Q: What is the target, and where is its binding site?

A: It is a TfoX N-terminal domain-containing protein from Rhodobacterales. The site spans strands, neighbouring loops and parts of helices, mixing methionines and aromatics with basic residues. All structures and binding effects here are computed predictions, not measurements.

Q: Here is the target sequence: MPHNPDMAKQMRQDLGDLEGLTEQKMFGGLCYLHHGNMIGGVGPKGALYRTGKGALARALTLPGTTQMEMGGRKMGGFARLSNDAFADETTRLALTRMALDFVTTLPPKAPRS

The starting three-helix minibinder, our first reference, is: SIKELAKKLLERYYELKRLLQEFLKKKGKEPVTEDDVIDEIDAEVYMKPPGWGKVYMLFLKLLEEAEQ

This is the structural model for those sequences.
């Protein structure tokens, strides 16, 4: 099932003017990266935000958020925002801030060119 | 094969561990934890096609064996 392209557009807008931003298509979705480090993405079941472990507990207090799971294993530092809750600008921007605060602390994976 | 991909993921784990450790060392910070490196692996596996769950689980087993 394909992702909602309007949600991907909104996530791109939420990220603003971010240096080092790239996008990567994946099966059923789109991800945004900062110098090769995933910030988040949009899939068919909602949006994913890489908040990091330090902010995950706070992220999970927001309405419509759950910890992301992969194959039944909880992924550390990843929050999913449901499609319905994605419409809530306050929640969406809070998760975006948490993800940017975390991801910009990571070393770049790809050389800048 | 699933086994070959899991071994490549194990190689990637140590590559990322070295990258993160070197970065933190330059900033005078504490060494990276295994969980920090696993979080980065999680991000990369999330972007892989369906079916990588089996690869990931075997990778975790190989990592456990390597760290004994």
């Amino acid at each position: 099932m394909p992702h909602n392209p309007d949600m991907a557009k909104q996530m791109r807008q939420d990220l603003g003017d971010l240096e080092g931003l790239t996008e990567q298509k994946m099966f059923g979705g789109l991800c945004y990266l900062h110098h090769g480090n995933m910030i988040g993405g949009v899939g068919p079941k909602g949006a994913l935000y890489r908040t990091g472990k330090g902010a995950l507990a706070r992220a999970l207090t927001l309405p419509g958020t759950t910890q992301m799971e992969m194959g039944g294993r909880k992924m550390g530092g990843f929050a999913r925002l449901s499609n319905d809750a994605f419409a809530d600008e306050t929640t969406r921007l809070a998760l975006t801030r948490m993800a940017l605060d975390f991801v910009t602390t990571l070393p770049p994976k790809a050389p800048r060119s | 094969s699933i086994k070959e991909l899991a071994k490549k993921l194990l190689e990637r784990y140590y590559e990322l561990k070295r990258l993160l450790q070197e970065f933190l060392k330059k900033k005078g910070k504490e060494p990276v934890t295994e969980d920090d490196v696993i979080d980065e692996i999680d991000a990369e596996v999330y972007m892989k096609p369906p079916g990588w769950g089996k690869v990931y689980m075997l990778f975790l087993k190989l990592l456990e064996e390597a760290e004994q």

The first mutant changes the binder by E40K and Y56W. E40 pairs with target R50 and K109, and Y56 contacts target M70 and R73. Could this cost the binder some grip?

A: Yes, the predicted grip loosens drastically, and no reliable pose emerges. Lysine would face two positive charges, a plausible cause, though Y56W may contribute.

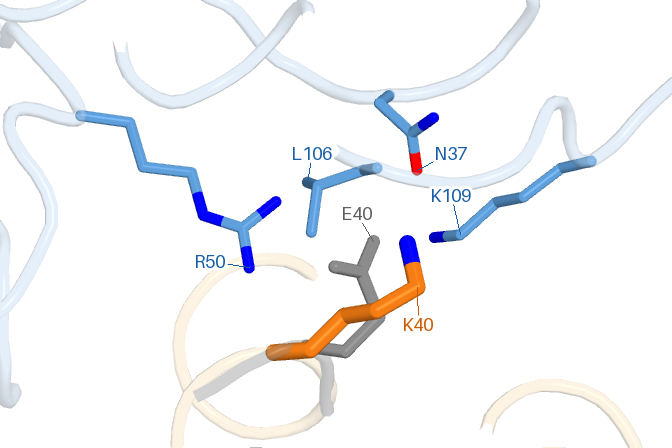
E40K laid onto the reference pose near target R50 and K109, with the old side chain gray, the new one orange and target residues blue. In every panel, a dashed line is a polar contact in that particular model; only those that persist from model to model count as bonds in the text.

Q: Next come D42T, M47Q, P50N and L60V. D42 pairs with target R73, M47 lies against target C31, L33 and M38, P50 meets target F27, and L60 grazes target R73. Beneficial, detrimental or neutral?

A: Severely detrimental in the prediction, with no trustworthy pose. Polar side chains at 47 and 50 probably suit their greasy partners poorly.

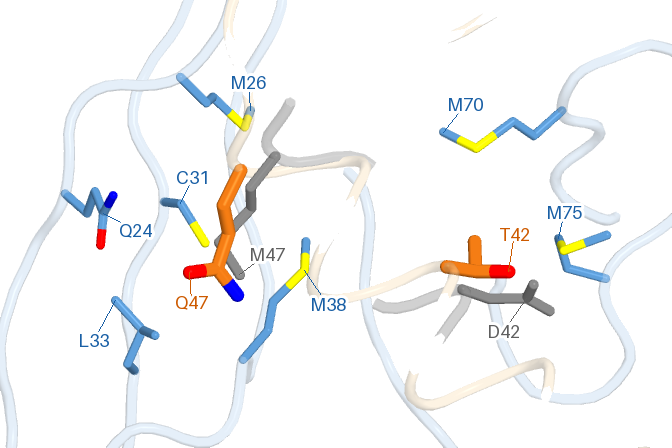
M47Q and D42T with target C31, L33, M38 and M75.

Q: Characterise F23Y, D39E, V45I and M47F. On the target, F23 touches T105 to P107, D39 pairs with K53, V45 meets M70, and M47 covers C31, L33 and M38.

A: Very unfavourable: modelled binding suffers. I45 keeps its contact, but Y23 loses target T105, E39 switches to target R50, and F47 trades target L33 for M26. A rigid ring may fit there less well than methionine.

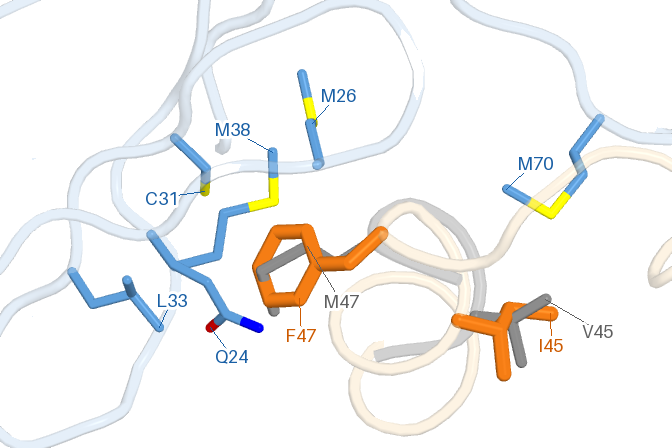
M47F and V45I with target M26, C31, L33 and M70.

Q: Q21E, L24Y and K29R replace residues with no steady target contact. Would dropping this mutant mean missing a better binder?

A: Yes, it is predicted to bind better and becomes the reference. R29, in a loop, hydrogen-bonds to the backbone of target T105, Y24 brushes target L106, and E21 makes no lasting contact. The added anchoring may explain the gain.

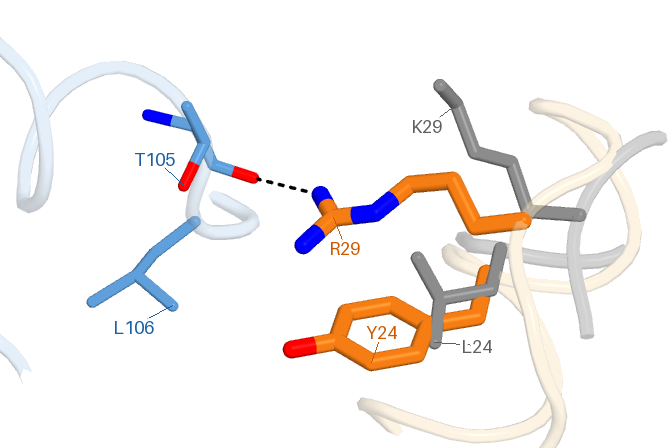
K29R and L24Y beside target T105 and L106.

Q: R12 sits near the like-charged target K109, and A43 rests on target M38 and F78. Could R12W with A43L weaken the hold?

A: Yes, the computed hold weakens greatly. W12 finds no partner, L43 keeps alanine's, and binder D39 loses target K53 and G76. Leucine may wedge the second helix away.

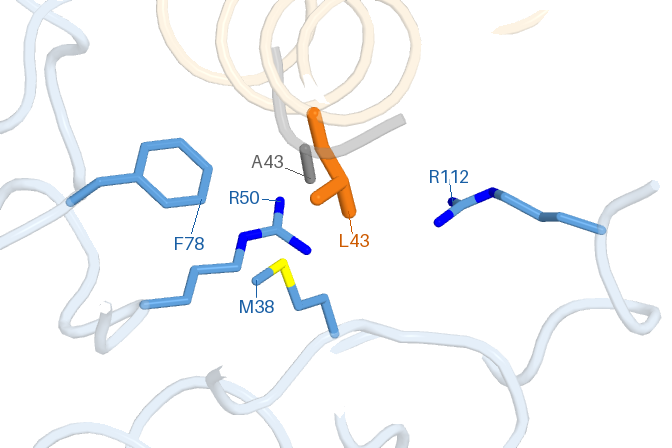
A43L with target M38, R50 and F78.

Q: Label D35F, I38M, D42V and P50Y. On the target, D35 touches K53, I38 skims R73, D42 pairs with R73, and P50 meets F27.

A: Strongly detrimental, by prediction. M38 and Y50 of the binder keep their partners, F35 disengages, and V42 gains target M68 and M70 but forfeits the salt bridge. Valine, like the earlier threonine, branches near the backbone, which helices tend to dislike.

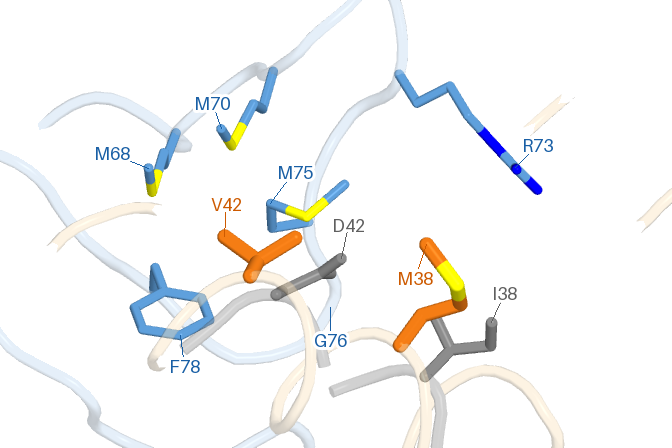
D42V and I38M with target M68, M70, R73 and M75.

Q: How do R12Y, Y24K, D39F and P49I affect binding? On the target, R12 is near K109, Y24 and P49 lightly touch L106 and F27 respectively, and D39 contacts K53 and G76.

A: Predicted binding suffers badly, leaving no dependable pose. Phenylalanine may be too bulky beside the target's glycine loop, but the blame cannot be apportioned.

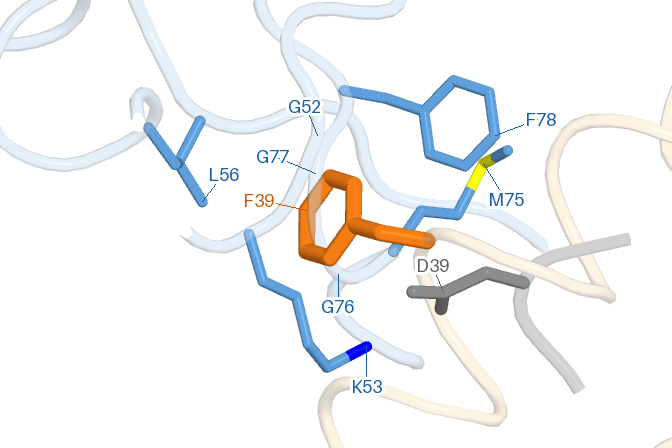
D39F laid onto the reference pose near target K53, G76 and F78.

Q: Would skipping L19F, Y24F, D35A and M47F lose a better binder? The old residues touch target P107, L106, K53 and the C31 patch, respectively.

A: No, expected binding declines steeply. F19 keeps its partner, F24 and A35 contribute little, and F47 leaves target L33 and M38 for Q24 and M26. Two salt bridges also vanish. Again, a ring seems ill suited to position 47.

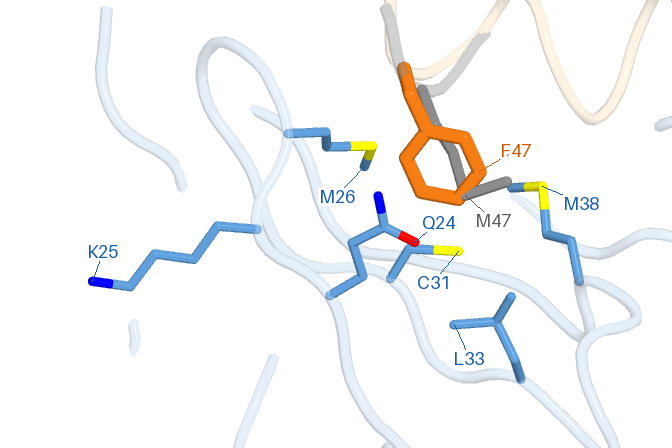
M47F with target Q24, M26, C31 and L33.

Q: F23 lies on target L106 and P107, and A43 on target M38 and F78. Might F23Y with A43M cost some grip?

A: Yes, a great deal in the model. Y23 keeps both partners, while M43 leaves target F78 for N37 and R50. Binder D39 loses its contacts, as with A43L, suggesting little room at 43.

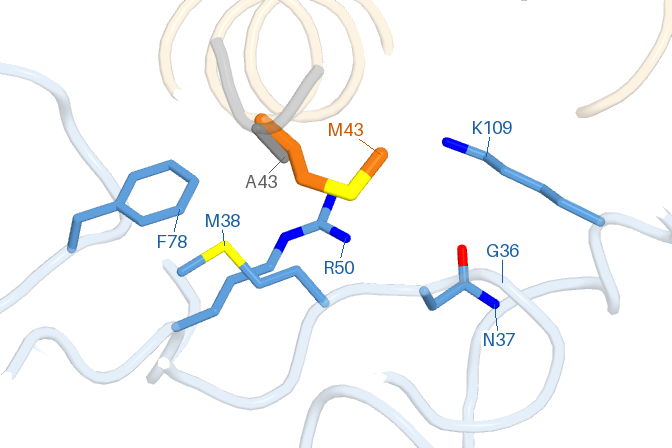
A43M with target N37, M38, R50 and F78.

Q: Choose a label for R29S with Y46W. R29 bonds to target T105, and Y46 nestles among target M26, C31, M38, L48 and M68.

A: Markedly detrimental, as computed. S29 loses the bond, although binder Y24 picks it up. W46 swaps target M68 for G41, and binder M47 loses target M38, so the larger ring may crowd the pocket.

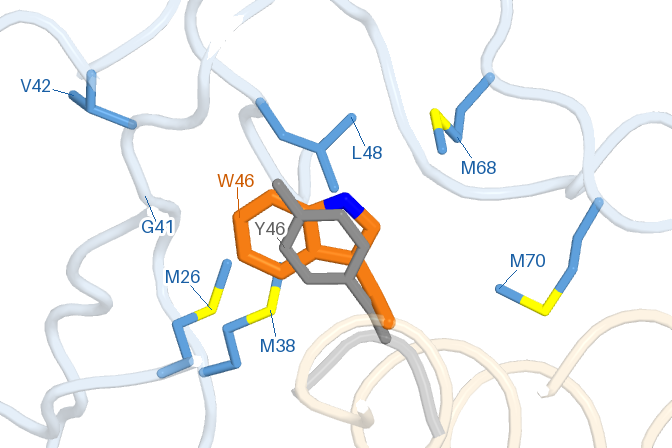
Y46W among target M26, M38, G41, L48 and M68.

Q: Characterise R29D with Y46F, starting from those same contacts.

A: Unfavourable: predicted binding falls, though less steeply. D29 disengages, and F46 exchanges target C31 for M75. Phenylalanine may fit better than tryptophan, but position 29 differs too.

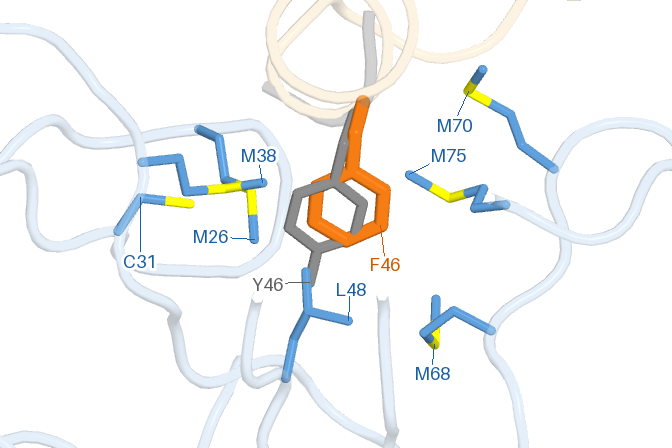
Y46F among target M26, C31, L48 and M75.

Q: Is anything missed by leaving out R12D, F23I, D35Y and D39S? On the target, R12 neighbours K109, F23 covers L106 and P107, and both aspartates contact K53.

A: No, modelled binding drops sharply, with no credible pose. Losing two acids beside a lysine and an aromatic contact together may be too much.

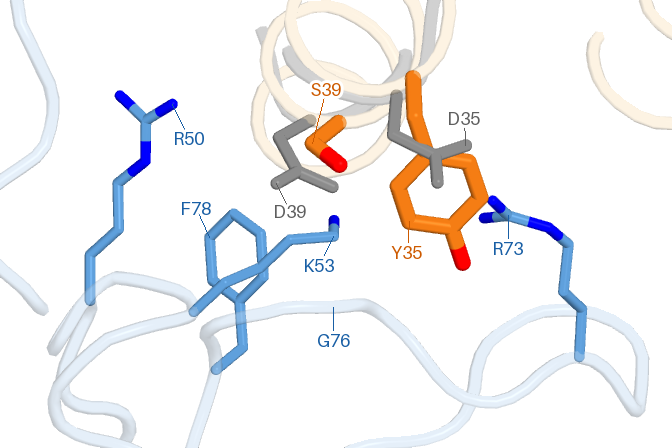
D35Y and D39S laid onto the reference pose near target R50, K53 and R73.

Q: Could L16M, L19V and F23L loosen the grip? In this first helix, L16 grazes target K109, while L19 and F23 meet target P107, F23 also reaching L106.

A: Yes, the predicted grip loosens. M16 changes little, V19 loses contact, and L23 retains only target P107. Smaller side chains probably cover this loop less well.

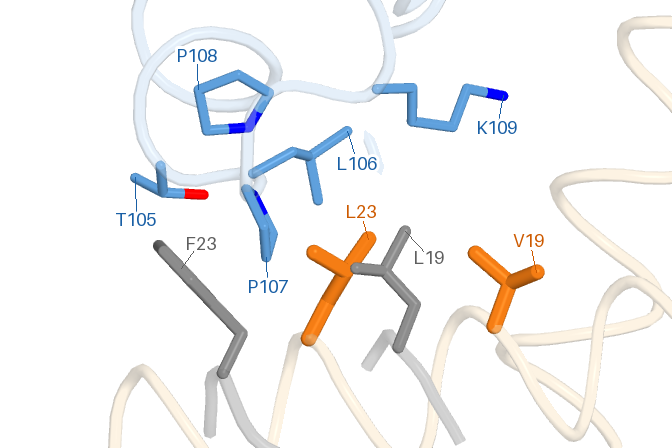
F23L and L19V beside target L106 and P107.

Q: D39 contacts target K53 and G76, and M57 has no steady partner. Which label fits D39I with M57L?

A: Heavily detrimental, by prediction. The pose shifts, with I39 against target G52, G76, G77 and F102, and L57 still unengaged. A branched hydrophobe may sit awkwardly against that exposed backbone.

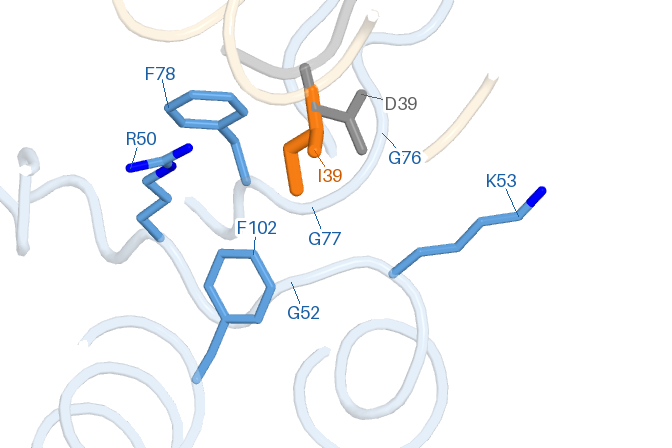
D39I with target G52, G76, G77 and F102.

Q: Describe the effect of F23W, Y24H, E44S and M47H. On the target, F23 and Y24 touch L106, E44 pairs with K109, and M47 covers C31, L33 and M38.

A: Unfavourable in the model. W23 adds target P108 and a backbone bond to T105, but H24 and S44 disengage, and H47 moves to target M26 and F27. The lost salt bridge and hydrophobic cover probably outweigh the gains.

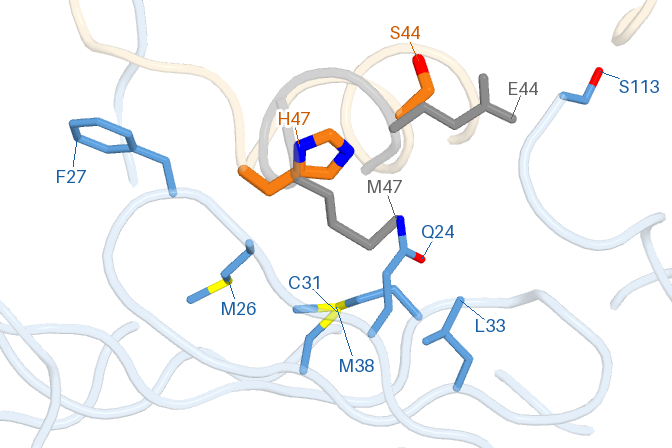
M47H and E44S with target M26, F27, C31 and L33.

Q: E40 pairs with target R50 and K109, and M57 lacks a steady contact. Would dropping E40D with M57L mean missing a better binder?

A: Yes, computed binding improves, making this the reference. D40 keeps both salt bridges, L57 stays unengaged, and binder L16 and L19 reach target K109. The shorter acid may draw the partners closer, though neither substitution is isolated. The result also points to D39I in the earlier M57L mutant's decline.

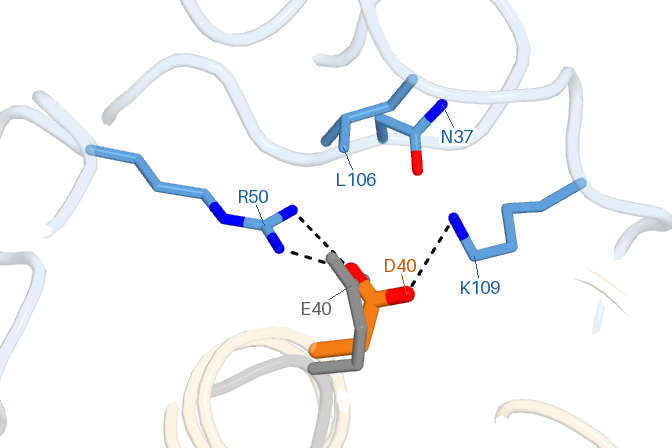
E40D with target R50 and K109.

Q: Could E34R, D39N, D42A and Y56M cost some grip? E34 has no steady partner, D39 now pairs with target R50, D42 meets target M75 and F78, and Y56 touches target R73.

A: No, the predicted grip tightens, and this becomes the reference. R34 stays free, while N39 hydrogen-bonds to the backbone of target G76. A42 adds target M70, and M56 contacts target M70, G71 and M75. Together they plausibly fit the methionine-rich loop more snugly.

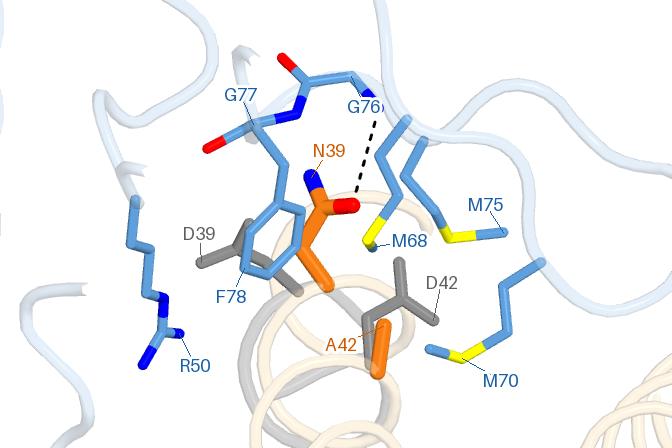
D39N and D42A with target M70, M75, G76 and F78.

Q: Which design is best overall?

A: That last mutant, predicted to bind far better than the start, with a confident interface. It carries Q21E, L24Y, K29R, E34R, D39N, E40D, D42A, Y56M and M57L: SIKELAKKLLERYYELKRLLEEFYKKKGREPVTRDDVINDIAAEVYMKPPGWGKVMLLFLKLLEEAEQ

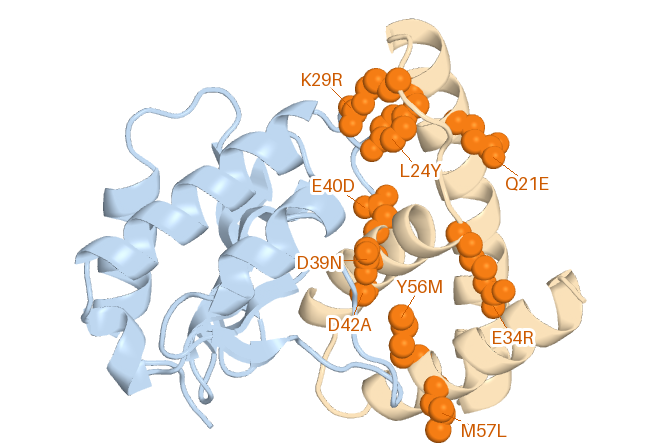
The final complex, with the target pale blue, the binder pale orange and side chains differing from the start as orange spheres.

Q: What does this target want from a binder?

A: Substitutions came in groups, so individual preferences are inferences. The predictions favour a second helix with Y46 and flexible M47 in the hydrophobic patch around target M26 and C31, small alanines at 42 and 43 against target F78, and acids at 40 and 44 facing the target's basic R50, K109 and R112.

At the edges, they favour N39 and R29 bonding to target backbone, L19 and F23 covering target P107, and M56 against the methionine-rich loop. They disfavour positive charge at 40, bulk at 43, large hydrophobes at 39, branched residues at 42, and rings or polar residues at 47.